Biochemist: The target is the Sporulation initiation factor Spo0A C-terminal domain-containing protein from Eubacteriales.

Target sequence: MDPIQECSDLHIVVERTLRRLRISGKLKGFRFLRYALTVTVKDPYRTDLITKVLYPEIAAEFSDKDTRVERAIRTAICACWDSYGRDELNKMAGYTLEKRPTNLEFIDLVAAYIRYILDR

Starting minibinder: MDEELVKLFKKYLKEPVKPSTIEKIKKILRKLKGKNGKKFAYILAFKAKARDPEIREEAEKLRKEGKSEKEVSRRLGRAMLKVLKELLEEDQ

The two are predicted to dock like this:
Amino acid sequence: MDPIQECSDLHIVVERTLRRLRISGKLKGFRFLRYALTVTVKDPYRTDLITKVLYPEIAAEFSDKDTRVERAIRTAICACWDSYGRDELNKMAGYTLEKRPTNLEFIDLVAAYIRYILDR
Amino acid sequence: MDEELVKLFKKYLKEPVKPSTIEKIKKILRKLKGKNGKKFAYILAFKAKARDPEIREEAEKLRKEGKSEKEVSRRLGRAMLKVLKELLEEDQ
Repeated sequence: MDPIQECSDLHIVVERTLRRLRISGKLKGFRFLRYALTVTVKDPYRTDLITKVLYPEIAAEFSDKDTRVERAIRTAICACWDSYGRDELNKMAGYTLEKRPTNLEFIDLVAAYIRYILDR
Repeated sequence: MDEELVKLFKKYLKEPVKPSTIEKIKKILRKLKGKNGKKFAYILAFKAKARDPEIREEAEKLRKEGKSEKEVSRRLGRAMLKVLKELLEEDQ
């Protein structure tokens, strides 16, 4: 697949997935998650050092602070979890989650799902 | 088929993964049918690749041999599914 075409498909899938999870585009965390999922699908190792690498990377990209990035992502995940987005997240996982995932768990799960549908 | 991947996933599930997590995986697998089992295994394989340098290196080796990203991912998923099925059989 052409790298340019793959990037276009990835952006479309990431945005559709976030909307399916009931995360509003008006939430600050939406743009942070869009970025996080895009880079994690391409390079799954980005979440290994989420505090030391991923959050600072996002903070630099959007001229923000890593602690505010963490908090905004958590808020977006709570919005998903407290809505019909939870049901969609369970479908993506292939089983019912017993509790709200951490930021890392959410990003890992959703990025893995996106890679799965892109590879179908 | 991909004997090296199977070996690496068996090792991964025995050492870095907690016994309590293994029991949860088994419980989930017993409830899954058909394509949901494949999806679950595929997702676990992707997570394992993200966490385990040896699995990561094997995946990169396949890419350098000319396999597409899609084919590598499919092979990882199938190998993990095989390992997970064997894990359930060992409990019998």

Structural biologist: Every structure and binding effect here is computed, not measured.

Biochemist: Quick sanity check on binder edits F46->V, K49->I, A50->D and K70->F: predicted gain, loss, or wash?

Structural biologist: Loss. Neither the start nor this mutant docks reliably, so there are no trustworthy contacts to explain it.

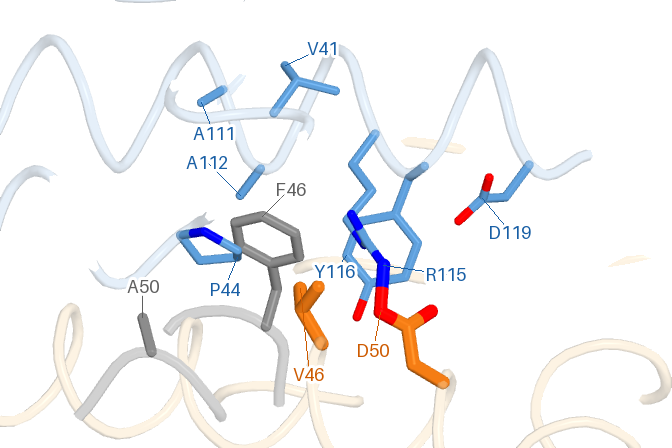
F46->V and A50->D near target P44, R115 and Y116, with old side chains gray, new ones orange and target residues blue. Here and below, any dashes link polar atoms that lie close in one sampled model; a bond that most other predictions lack is treated as absent in the text.

Biochemist: Is L32->N, F40->W, F46->V and A50->R a predicted improvement or a regression from the start?

Structural biologist: A regression. Changing that loop residue and three sites in the third helix leaves the placement uncertain.

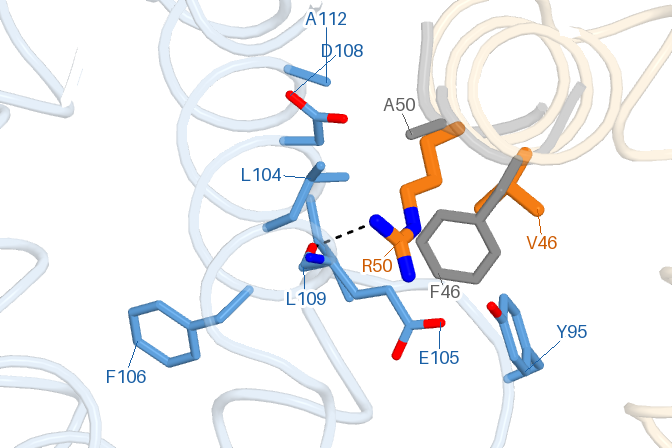
F46->V and A50->R near target Y95, D108 and L109, with the old binder laid onto the new pose.

Biochemist: Say whether L32->Y in the loop, with E69->Q in the fifth helix, should hurt or help binding.

Structural biologist: It is predicted to hurt. Again, no dependable pose shows why.

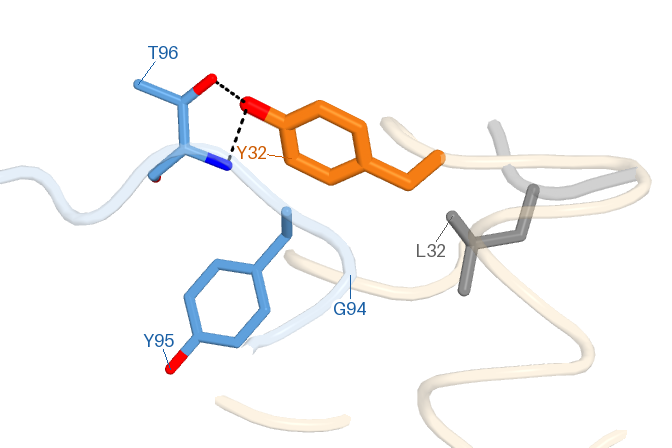
L32->Y beside target G94, Y95 and T96.

Biochemist: Can K39->H, F40->Y, F46->D and K49->L, all in the third helix, be regarded as beneficial?

Structural biologist: No, the set is computed to be detrimental. Docking stays unresolved, and I cannot single out an edit.

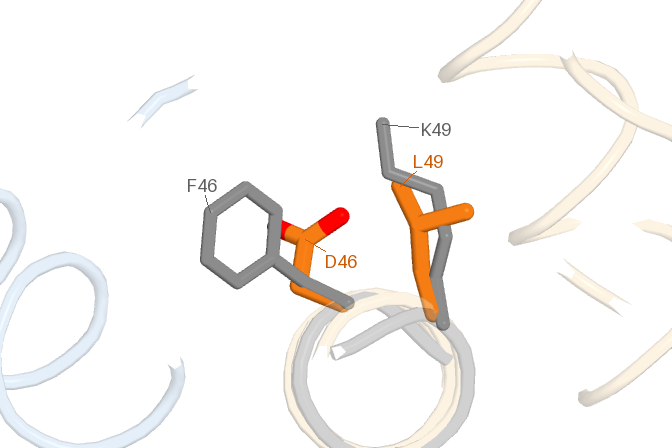
F46->D and K49->L, with the old binder laid onto the new pose and no target residue close enough to draw.

Biochemist: Is K39->H and K49->L, this time with K67->I in a loop, going to bind worse?

Structural biologist: Yes, worse in the prediction. Removing these lysines does not settle the binder on a site.

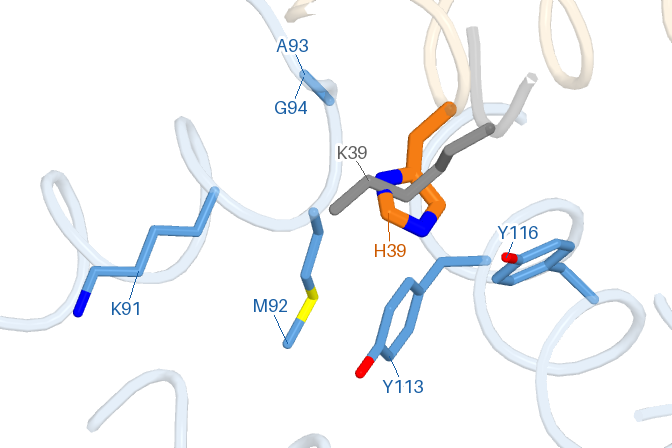
K39->H near target M92, Y113 and Y116.

Biochemist: Is the mutant with I28->W, K39->V, R51->Q and R56->F expected to be a poorer binder?

Structural biologist: Yes, a poorer one, with no clear pose to interpret. The start remains the running best.

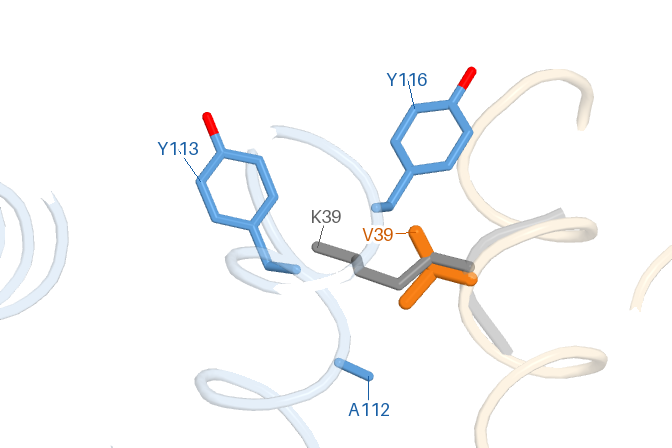
K39->V near target A112, Y113 and Y116, with the old binder laid onto the new pose.

Biochemist: What about L32->K, K49->L and S73->N, where the old residues have no established partners: gain, loss, or wash?

Structural biologist: A predicted gain, and all three carry forward. A defined pose appears, with binder K32 against target G94, L49 against target P44 and Y45, and N73 hydrogen-bonding to target D119. Leucine plausibly suits those rings, and an amide can donate to a carboxylate. But K49->L also appears in losing mutants, so the credit belongs to the combination.

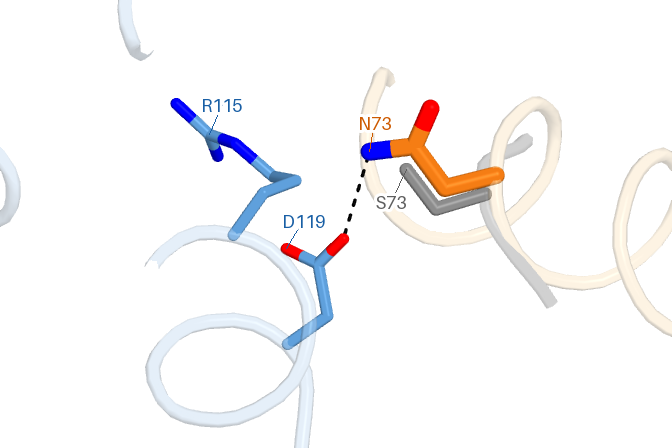
S73->N beside target R115 and D119.

Biochemist: Next are F40->Y, I43->E and K47->R. F40 rests on target G94 and Y95, I43 on A112 and Y113, and K47 grazes Y95, D108, L109 and A112. Improvement or regression?

Structural biologist: A large predicted regression, and the pose becomes unreliable. Burying glutamate where isoleucine meets a largely nonpolar patch is probably costly, though the other edits may contribute.

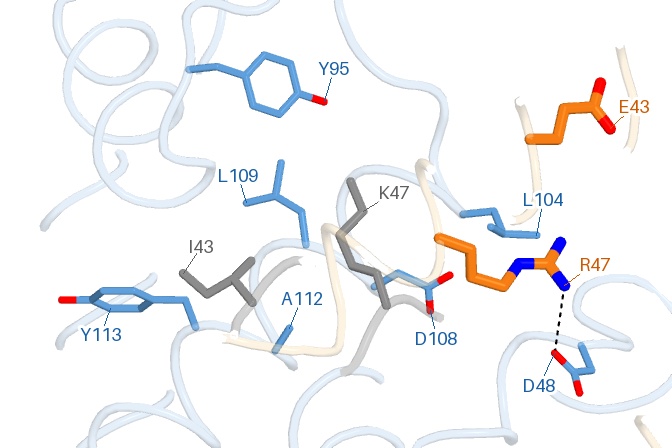
K47->R and I43->E near target D108, L109, A112 and Y113.

Biochemist: Do R56->K, K70->E and N73->M hurt or help? R56, in the fourth helix, lies against target Y45 and forms a salt bridge with D48. K70 and N73 both meet target D119.

Structural biologist: They hurt badly in the model, and docking is uncertain again. Glutamate could repel target D119, methionine cannot replace the amide's hydrogen bond, and lysine lacks arginine's flat guanidinium. Any of these could matter.

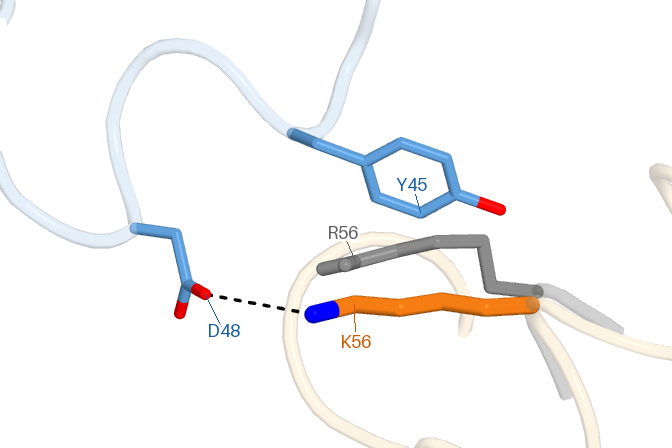
R56->K beside target Y45 and D48.

Biochemist: Can K39->H with K47->L be regarded as beneficial? K39 leans on target Y113 and Y116, while K47 only skims the area around L109.

Structural biologist: Yes, strongly so by prediction, and this becomes the running best. H39 keeps both tyrosine contacts and hydrogen-bonds to the target's M92 backbone. L47 settles against target D108 and L109. Binder K32 and A50 lose their packing with target G94 and P44, respectively. I infer a better polar anchor and nonpolar fit, but cannot separate them, and H39 does not rescue the earlier undocked mutants.

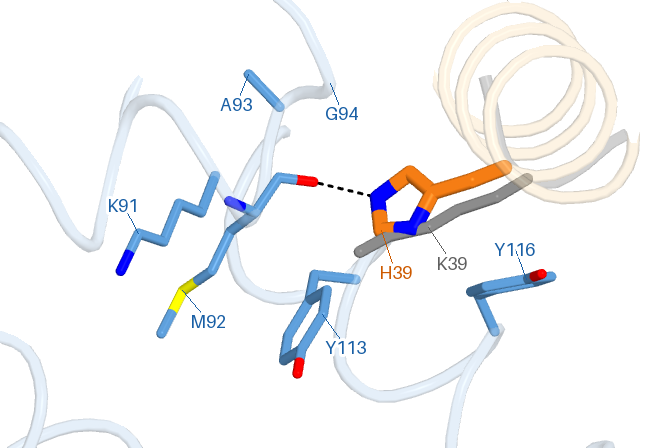
K39->H among target M92, Y113 and Y116.

Biochemist: Will K32->E with H39->L bind worse? K32 now hydrogen-bonds to the target's G94 backbone, as H39 does to M92.

Structural biologist: Yes, it is expected to. E32 only brushes G94, and L39 contacts target M92, G94 and Y116 without a hydrogen bond. Binder Y42 gains contacts with target R115 and D119, while F46 leaves Y116. Neither new side chain can donate to a backbone carbonyl, which may explain the loss.

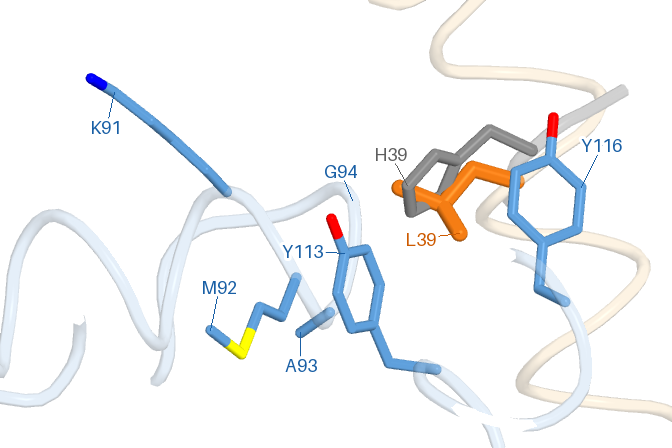
H39->L near target M92, G94 and Y116.

Biochemist: Does K38->R, R51->Y and N73->D make a poorer binder? K38 grazes target Y116, R51 touches L104 and pairs with D108, and N73 sits against R115 and D119.

Structural biologist: Yes, far poorer as modelled. R38 remains marginal, Y51 finds no lasting partner, and D73 forms a salt bridge with target R115. That bridge apparently cannot offset losing the D108 pairing and bringing an acid near D119.

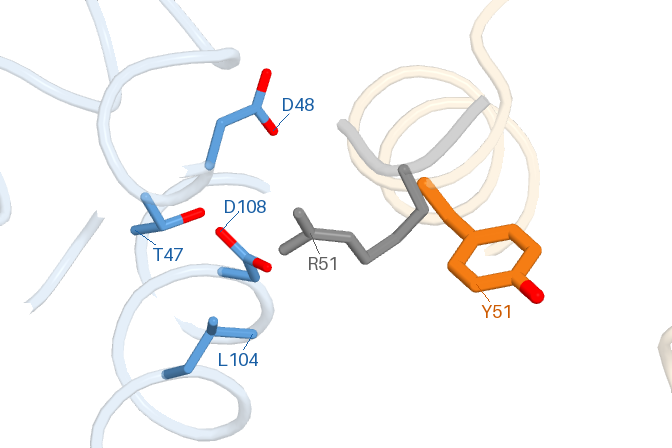
R51->Y near target L104 and D108.

Biochemist: Take K32->S, H39->Y, Y42->F and K70->R. K32 and H39 hold the target backbone, Y42 lies on target Y116, and K70 on D119. Gain, loss, or wash?

Structural biologist: A large computed loss. Y39 keeps the bond to target M92 and F42 reaches R115 as well as Y116, but S32 disengages and R70 hardly reaches D119. The pose shifts, separating binder F40, I43 and F46 from target Y95, Y113 and Y116, respectively. Keeping a hydrogen bond seems insufficient when the surrounding fit slips.

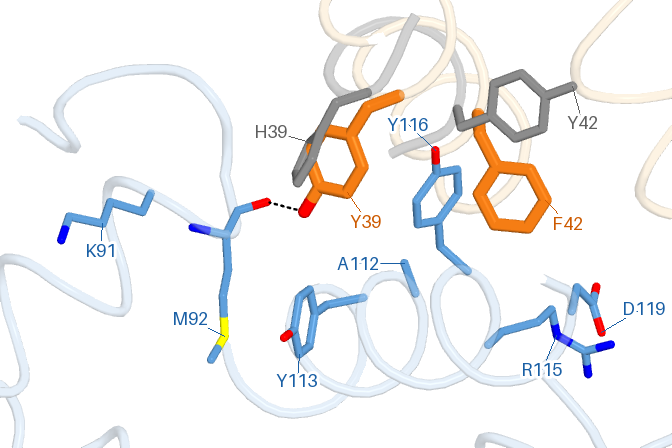
H39->Y and Y42->F near target M92, R115 and Y116.

Biochemist: Is F40->Y, A50->N and K70->Y an improvement or a regression? F40 contacts target Y95, K70 contacts D119, and A50 lightly touches P44, Y45, D48 and D108.

Structural biologist: A large regression, by prediction. Both tyrosines keep the old partners, and N50 hydrogen-bonds to the target's D108 backbone. Yet the pose moves and binder L49 loses target Y45. Perhaps there is little room beyond alanine at 50.

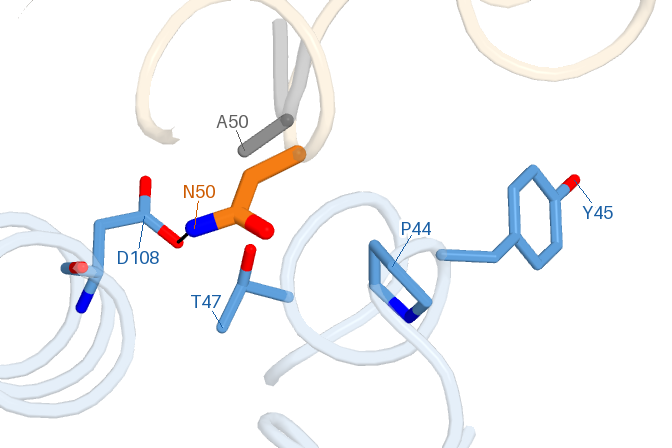
A50->N near target P44, Y45 and D108.

Biochemist: Say whether K35->E, F40->I, F46->H and R74->Y hurt or help. K35 and R74 have no regular partners, F40 meets target Y95, and F46 lies across A112, R115 and Y116.

Structural biologist: They are predicted to help, and all four join the running best. E35 hydrogen-bonds to target Y116 and H46 to R115. I40 rests on target G94, while Y74 stays unengaged. Binder T21 now meets target Y95 and S20 bonds to E98, though binder K18 approaches the like-charged K99. Binder K32 loses its backbone bond and N73 its packing on D119. The smaller residue at 40 may let the second helix close in, but no edit is isolated.

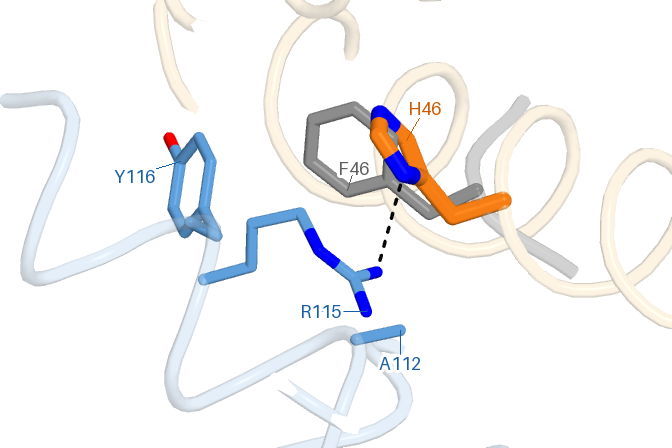
F46->H beside target A112, R115 and Y116.

Biochemist: Can H39->K, H46->Q, L49->F and A59->V be considered beneficial? The histidines bond to target M92 and R115, L49 covers P44 and Y45, and A59 grazes Y45.

Structural biologist: No, they are severely detrimental in the model, leaving no credible pose. Replacing both histidines while adding bulk near target Y45 may disturb several anchors at once.

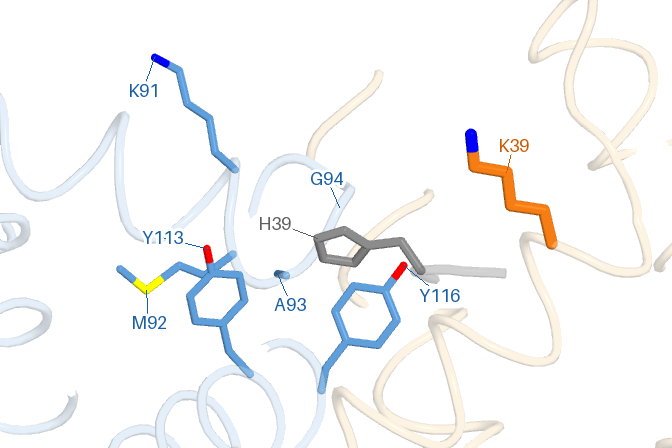
H39->K near target M92, Y113 and Y116, with the mutant laid onto the earlier pose.

Biochemist: Is I40->Y with A59->V going to bind worse? I40 sits against target G94, and A59 at the edge of Y45.

Structural biologist: Yes, much worse by prediction, with docking unresolved. Crowding is plausible at either site. Every mutant with Y40 so far loses, but always alongside other edits.

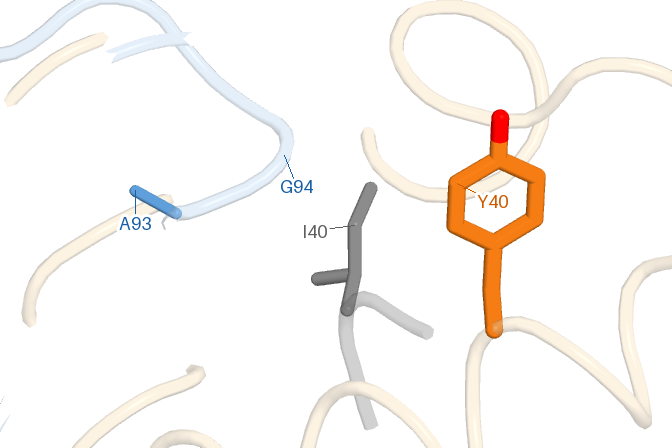
I40->Y beside target A93 and G94, with the mutant laid onto the earlier pose.

Biochemist: Is E35->M with Y42->V a poorer binder? E35 bonds to target Y116, while Y42 lies against R115 and Y116 and bonds to D119.

Structural biologist: Yes, it is expected to be far poorer, and its placement is uncertain. Neither replacement is suited to those hydrogen bonds, and valine probably cannot cover the ring's footprint.

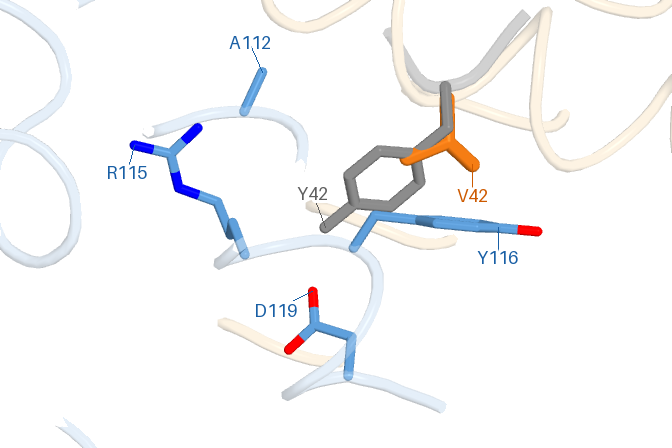
E35->M is paired with the edit shown, Y42->V, near target R115, Y116 and D119, with the mutant laid onto the earlier pose.

Biochemist: And I40->F with L47->K, where I40 touches target G94 and L47 touches D108 and L109: gain, loss, or wash?

Structural biologist: A large predicted loss. F40 returns to target Y95, which K47 merely brushes. Binder K32 and R56 gain backbone hydrogen bonds with target G94 and Y45, but S20 and T21 lose target E98 and Y95, and K18 moves away from K99. This fits leucine suiting 47 and isoleucine making room for the second helix, although the two effects remain entangled.

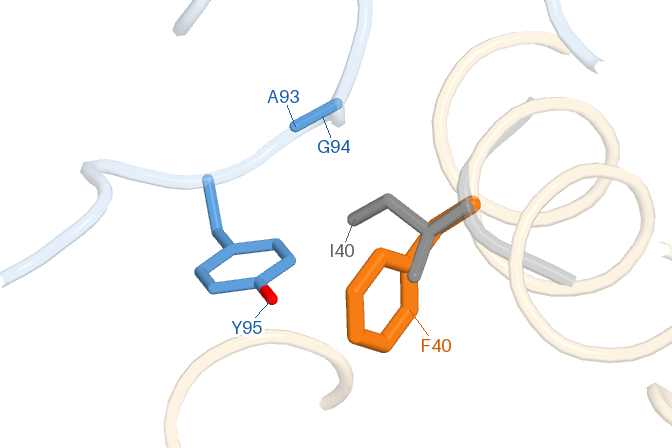
I40->F near target A93, G94 and Y95.

Biochemist: Which design is best overall?

Structural biologist: The one carrying L32->K, K35->E, K39->H, F40->I, F46->H, K47->L, K49->L, S73->N and R74->Y. Its predicted binding is far better than the start's, and its modelled interface is confident.

Final sequence: MDEELVKLFKKYLKEPVKPSTIEKIKKILRKKKGENGKHIAYILAHLALARDPEIREEAEKLRKEGKSEKEVNYRLGRAMLKVLKELLEEDQ

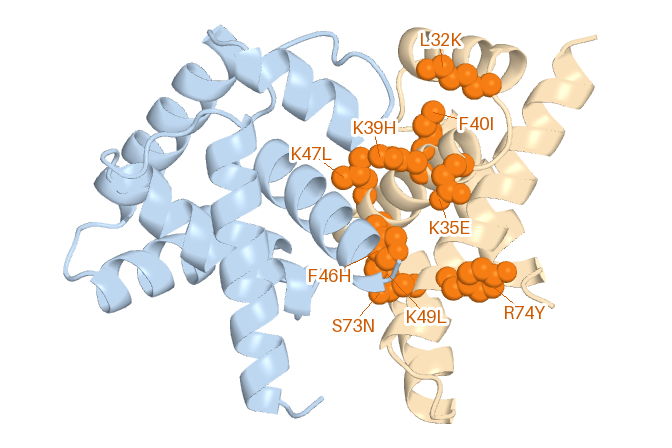
The final complex, with the target pale blue, the binder pale orange and side chains that differ from the start as orange spheres.

Biochemist: What does this target want from a binder?

Structural biologist: The predictions favor a third helix with compact nonpolar side chains: I40 on target G94, I43 on A112 and Y113, L47 on D108 and L109, L49 on P44 and Y45, and little A50 against D108. Around them they favor hydrogen-bonding groups: E35 to target Y116, H39 to the M92 backbone, Y42 to D119 and H46 to R115.

On one flank, binder T21, I25 and I28 cover target Y95, while S20 and K24 engage E98. Elsewhere, binder R56 pairs with target D48, E60 and R63 bond to Y45, and K70 and N73 hold D119.

The predictions disfavor mutants with tyrosine at binder position 40, charge at 43 or 47, extra bulk at 50 or 59, or acids at 70 or 73, though all these edits come in combinations. Above all, they favor preserving the overall fit over adding a hydrogen bond or salt bridge at its expense.